The target was the ribosomal-protein-alanine N-acetyltransferase from Chloroflexota.

Target sequence: MRVQDIPEVLEIERACFSMPWSSHAYRYEIEENTLSWYVVARPAPAPTARGVLGKIKRLSPSAPPRTPIIGYGGFWLMVDEAHISTLAVAPPYRRRGVGELLLLTMIEEARRRGAATVTLEVRVSNLPAQRLYEKYGFTIQGRRVRYYSDNGEDAYIMTTPPLRSASYRETLAALKARLYERLSAEKPPSGT

Starting binder sequence: RRVIARFPNAQPAKLYLRRLARVLGRAPERIGPDTLRLRVDSGIYVTEQDGDFWVVVYYDYNDQ

The predicted pose of the binder on its target:
Amino acid sequence: MRVQDIPEVLEIERACFSMPWSSHAYRYEIEENTLSWYVVARPAPAPTARGVLGKIKRLSPSAPPRTPIIGYGGFWLMVDEAHISTLAVAPPYRRRGVGELLLLTMIEEARRRGAATVTLEVRVSNLPAQRLYEKYGFTIQGRRVRYYSDNGEDAYIMTTPPLRSASYRETLAALKARLYERLSAEKPPSGT
Amino acid sequence: RRVIARFPNAQPAKLYLRRLARVLGRAPERIGPDTLRLRVDSGIYVTEQDGDFWVVVYYDYNDQ
């Protein structure tokens, strides 16, 4: 995520959250907070959203049209644990693997930065998000009473197994392979 | 006085201090709705508001 991405990110954030961050807060997070890391997802005209390797340097279109941001995420490295600060997908692009791709990317980066685990809060009512986190090995470790100020809803605290364990790394590699297979099979724009 | 971490609101500052306490095998003290304190042998860590930000700050006992 770059400072020039902030206007697009804030549009998605206002659609997804009742208490959006300010542009000033995002600018601080991107430019000055050494504990934070943020990523955006864009649809590609070729095989990948942002954050998947670009494998070909052969063609460098001099000015390709910039595709819109369709999701974003970030985390704070809290001592030895990466805490997901945000994860959002623009409503028209939900259920297409974008949220999963962002989550996977953040887990891999957290491991690269030396985090032992990844943790987050999720609404107790948000079953789709909880299922995604369970798929990625998160388990409920606790509950924060009245965590969400808009309606007083509780949050589950969900945390991964140790990121460096061989079994988790194998699980993650398998999930990654399935996700990329699904993303490459996503229907073409003329999908009928 | 040393700022250890800075966040855009109180909640991540509290999360940072809770995680630090757990890593050190200690219990934090809640001294206000957004204020935690963690005592260690050399000093204290505390969450504080700093303008529009919230910080985790370390105060050394010998820094008087």

All structures and outcomes described here were predicted computationally, and none was measured experimentally.

Round 1 applied Phe7→Arg + Arg19→Lys to the starting binder. Phe7, on the first strand, lay against target Trp76 and Met78, while Arg19, on the first helix, touched target Val79 and formed salt bridges with Asp80 and Glu81. The variant scored far below the starting design and was discarded. It could not be placed reliably on the target. A charge in a hydrophobic contact may have been costly, but the two mutations were not separated.

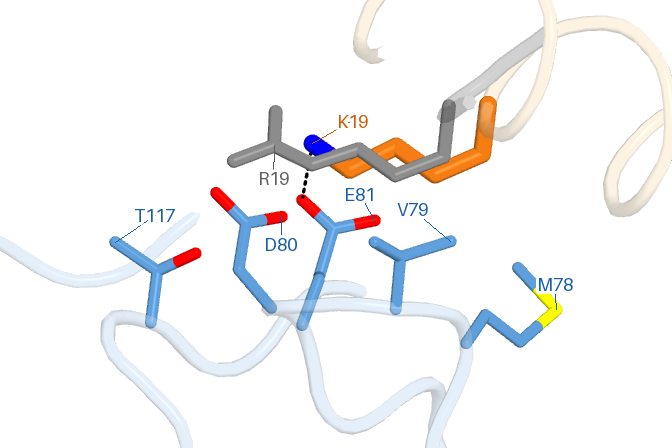
Arg19→Lys beside target Val79, Asp80 and Glu81, with the old side chain gray, the new one orange and target residues blue. The close-ups each come from a single predicted structure, whose polar contacts are dashed; the text goes by what most predictions agree on, which may be fewer bonds.

Round 2 introduced Pro8→Phe in a binder loop, where proline had contacted target Trp21 and Trp76. The mutation was predicted to be beneficial, and the variant became the running best. Phe8 met a different surface, the helical target residues His24, Ala25 and Tyr28. Binder Arg6 gained a backbone hydrogen bond to target Tyr28, while binder Phe53 lost contact with target His24. The larger ring probably helped by covering this helix face.

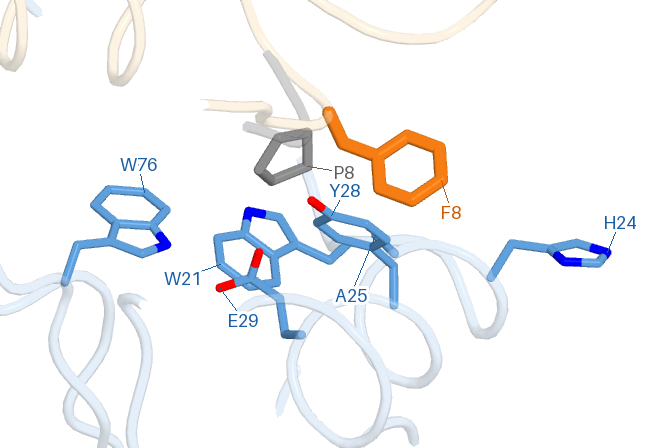
Pro8→Phe among target Trp21, His24, Ala25, Tyr28 and Trp76.

In round 3, Arg19→His replaced the binder arginine that lay along target Met78 and Val79 and paired with Asp80 and Glu81. It was predicted to impair binding severely and was dropped. No dependable bound arrangement emerged. Histidine is shorter and mostly uncharged, so it probably could not maintain the salt bridges.

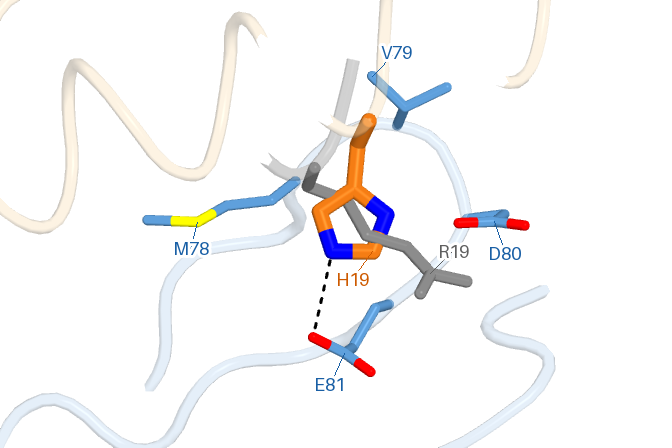
Arg19→His near target Met78, Val79, Asp80 and Glu81.

Round 4 combined Asn9→Trp + Phe53→Asp. In the binder, loop residue Asn9 had only grazed target Trp21, and Phe53, on the fifth strand, had rested against target Tyr28. The pair outperformed the running best in silico, and both mutations were carried forward. Trp9 reached target Trp21, Ala25, Glu29 and Trp76, and Asp53 stayed against Tyr28, although binder Arg6 lost its backbone hydrogen bond. The broad indole contact was a plausible source of the gain, but neither mutation was tested alone.

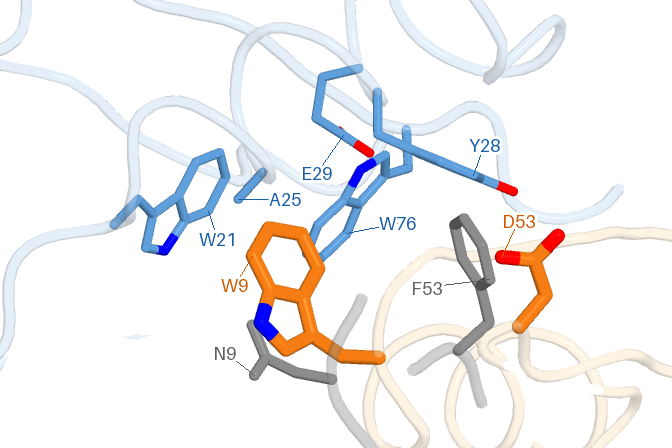
Asn9→Trp + Phe53→Asp with target Trp21, Ala25, Tyr28, Glu29 and Trp76.

Round 5 made the mutation Trp9→Phe, exchanging the binder ring that spanned target Trp21, Ala25, Glu29 and Trp76. The variant scored below the running best, so tryptophan stayed. Phe9 still touched target Trp21 and Ala25 but no longer reached Glu29 or Trp76. This suggested that aromatic character alone was insufficient and that the size of the indole mattered.

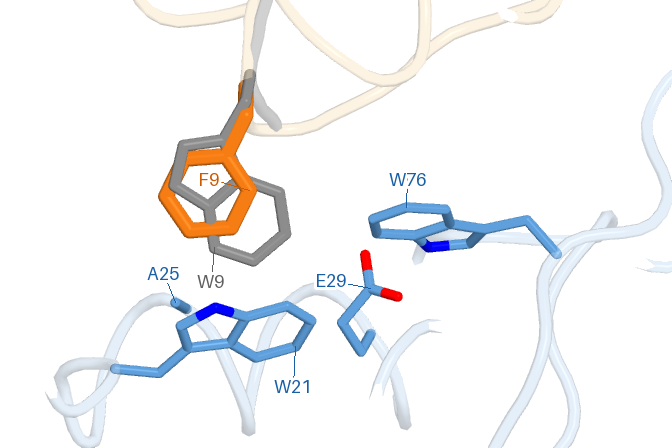
Trp9→Phe beside target Trp21, Ala25, Glu29 and Trp76.

Round 6 examined Tyr16→Met on the binder helix, where tyrosine sat against target Leu35, Met78 and Val79. The mutation was predicted to be strongly deleterious and was not kept. Met16 touched the same residues, so the contacts did not explain the result. A rigid, flat ring may have fitted this hydrophobic patch better than a flexible chain.

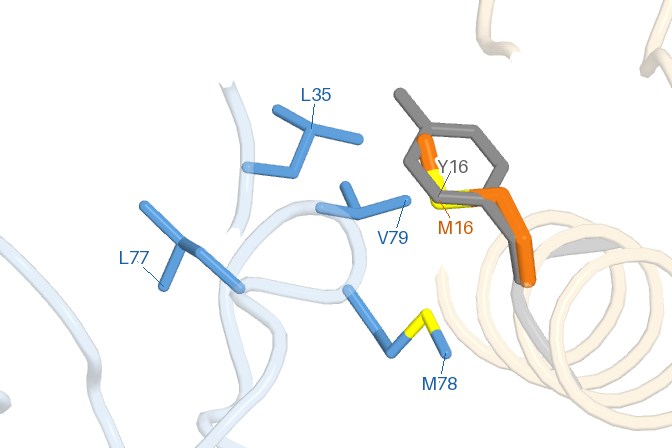
Tyr16→Met next to target Leu35, Met78 and Val79.

Round 7 tested Leu15→Gln + Arg19→Gln on the same helix. Leu15 had contacted target Met78 and His83, and Arg19 had run past target Met78 and Val79 to Asp80 and Glu81. The variant underperformed in silico by a wide margin and was set aside. Its position on the target was too uncertain to assign contacts. Added polarity at position 15, lost charge at position 19, or both could have been responsible.

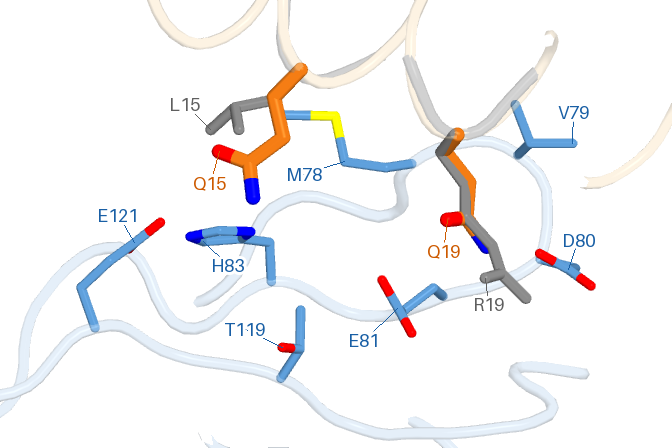
Leu15→Gln + Arg19→Gln, overlaid on the earlier design's pose, with target Met78, Asp80, Glu81 and His83.

Round 8 altered the binder loop with Phe8→Leu + Trp9→Val. Phe8 had covered target His24, Ala25 and Tyr28, and Trp9 had adjoined target Trp21, Ala25, Glu29 and Trp76. Together the mutations were predicted to impair binding, and neither was retained. Leu8 preserved the partners of Phe8, whereas Val9 made no persistent contact with the target. Loss of the indole was the likelier cause, consistent with round 5.

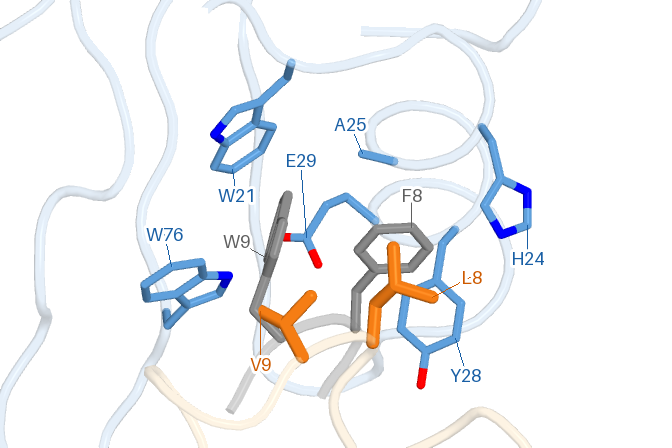
Phe8→Leu + Trp9→Val among target Trp21, His24, Ala25, Tyr28 and Trp76.

Round 9 paired Arg19→Lys + Val23→Phe. Binder Arg19 had bridged target Asp80 and Glu81, while Val23, a helical turn further on, had only brushed target Val79 and Asp80. This variant scored below the running best and was discarded. Lys19 kept the salt bridge to target Glu81 and hydrogen-bonded to His83, but lost Val79 and Asp80. Phe23 settled against those two residues, and binder Arg22 gained a salt bridge to target Glu81. The new contacts apparently did not replace the arginine's, although a ring beside an acidic residue may have carried its own cost.

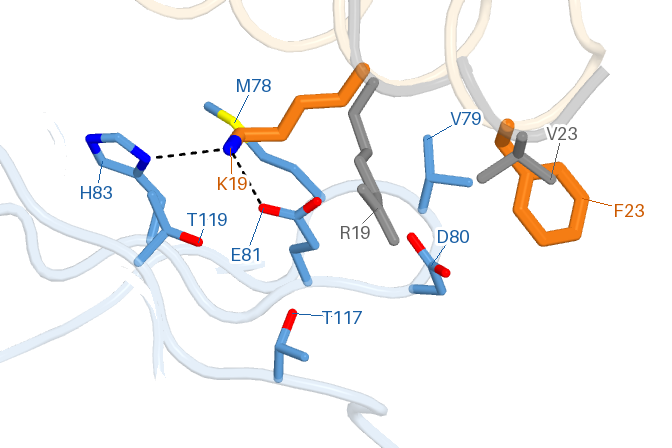
Arg19→Lys + Val23→Phe near target Val79, Asp80, Glu81 and His83.

In round 10, Arg19→Tyr changed the binder residue contacting target Met78, Val79, Asp80 and Glu81. The variant fell far below the running best, which remained in place. Tyr19 touched target Met78 and Glu81 and hydrogen-bonded to His83, but formed no salt bridge. Elsewhere, binder Arg22 paired with target Asp80, binder Val23 met target Val79, and binder Phe7 lost target Trp76. As with histidine, a ring seemed a poor substitute for a long, positively charged side chain.

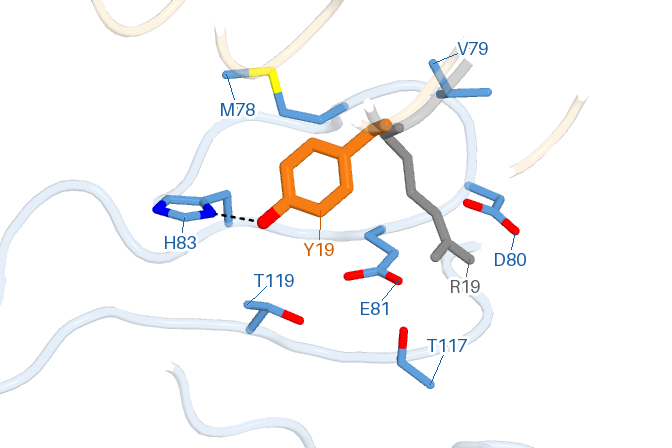
Arg19→Tyr beside target Met78, Asp80, Glu81 and His83.

Round 11 introduced Gln11→Tyr early in the binder helix, where glutamine leaned on target Tyr147 and hydrogen-bonded to it. The mutation was predicted to be neutral and was not adopted. Tyr11 kept both interactions and added a hydrogen bond to target Glu121. The extra bond may have done little more than repay the cost of removing water from the polar groups.

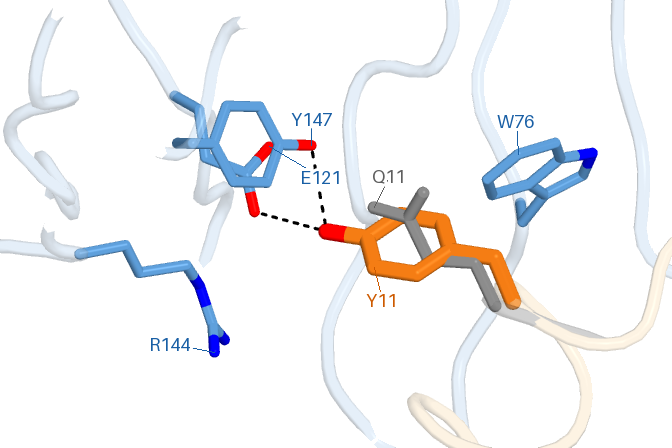
Gln11→Tyr with target Trp76, Glu121, Arg144 and Tyr147.

Round 12 applied Phe7→Ala + Trp9→Met. Binder Phe7 had nestled against target Leu35, Trp76 and Met78, and binder Trp9 against target Trp21, Ala25, Glu29 and Trp76. The combination was predicted to be highly deleterious, and both aromatic residues were kept. The variant had no reliable modelled placement. Removing two rings that shared target Trp76 probably stripped away much of the hydrophobic interface, though their separate contributions were unresolved.

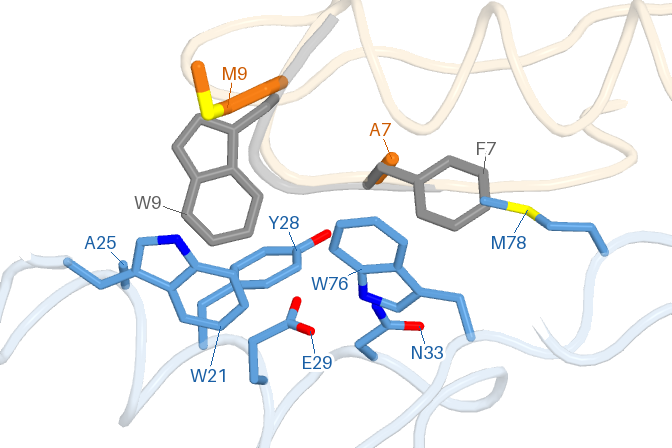
Phe7→Ala + Trp9→Met, overlaid on the earlier design's pose, with target Trp21, Trp76 and Met78.

Round 13 placed Asp53→Tyr + Val57→Ala on the binder's fifth strand. Asp53 had touched target Tyr28, whereas Val57 had no consistent partner on the target. The pair was predicted to improve binding and became the running best. Tyr53 remained against target Tyr28, Ala57 made no lasting target contact, and binder Arg6 regained its backbone hydrogen bond to Tyr28. An aromatic neighbour may have suited that target ring better than a carboxylate, but an effect of Ala57 on the binder's fold could not be excluded.

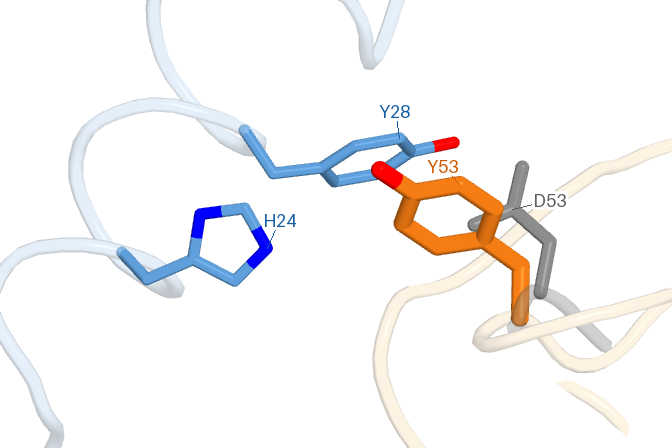
Asp53→Tyr next to target His24 and Tyr28.

Round 14 tested Arg6→Lys + Phe8→Leu. Arg6, on the binder's first strand, had rested on target Tyr28 and made a backbone hydrogen bond to it, while Phe8 had covered target His24, Ala25 and Tyr28. The variant scored about level with the running best and was not carried forward. Lys6 kept only the hydrogen bond, and Leu8 kept the contacts of Phe8. Binder Trp9 lost target Glu29, and binder Arg18 approached the similarly charged target Arg144. Leucine thus appeared tolerable at position 8, at least alongside Lys6, supporting the interpretation of round 8.

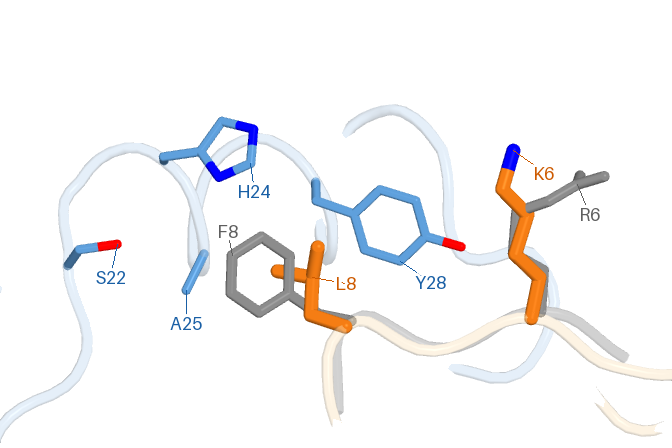
Arg6→Lys + Phe8→Leu near target His24, Ala25 and Tyr28.

Round 15 combined Leu15→Phe + Tyr16→Asp on the binder helix. Leu15 had abutted target Met78 and His83, and Tyr16 had lain over target Leu35, Met78 and Val79. The variant greatly underperformed in silico and was dropped. No trustworthy complex was obtained. A carboxylate facing a hydrophobic patch was a likely liability, and Phe15 may also have crowded its neighbours.

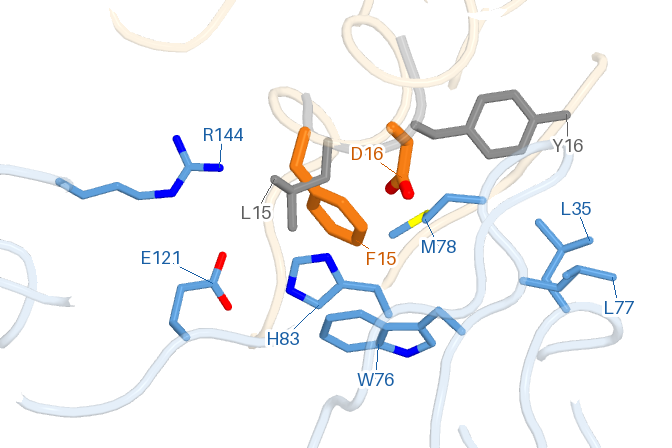
Leu15→Phe + Tyr16→Asp, overlaid on the earlier design's pose, with target Leu35, Met78 and His83.

The best design overall came from round 13 and differed from the start by Pro8→Phe + Asn9→Trp + Phe53→Tyr + Val57→Ala. It scored far above the starting design, and its interface was predicted with confidence.

Final binder sequence: RRVIARFFWAQPAKLYLRRLARVLGRAPERIGPDTLRLRVDSGIYVTEQDGDYWVVAYYDYNDQ

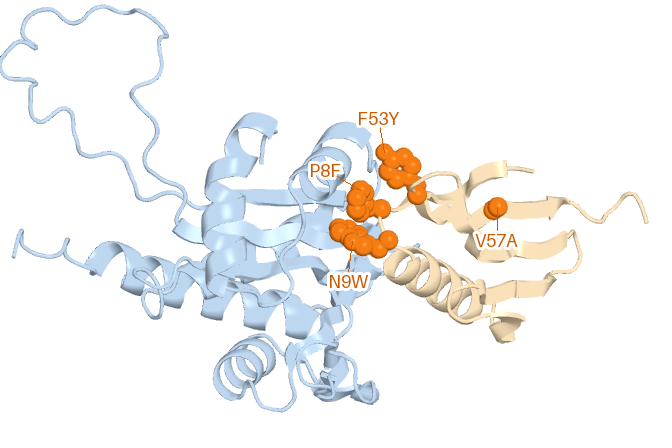
The whole final complex, with the target pale blue, the binder pale orange and side chains that differ from the start as orange spheres.

The predictions favored a binder with a broad aromatic and hydrophobic face, flanked by a positive charge. Binder Phe7 and Tyr16 covered the patch around target Leu35 and Met78, supported by binder Pro12, Leu15 and Leu20 against target Trp76, His83 and Val79, respectively. Position 9 did best with tryptophan, large enough to span target Trp21, Ala25, Glu29 and Trp76. Position 8 suited phenylalanine, and probably leucine, against the target helix, where binder Arg6 and Tyr53 also met target Tyr28. Position 19 favored arginine, the only residue tried there that was modelled pairing with both target Asp80 and Glu81. Position 11 accepted either glutamine or tyrosine as a hydrogen-bonding partner for target Tyr147.

The predictions argued against shrinking binder Trp9, exchanging Tyr16 for methionine or replacing Arg19, even when new contacts appeared nearby. On the weaker evidence of paired mutations, they also disfavored small or charged residues at position 7 and polar or acidic replacements at positions 15 and 16.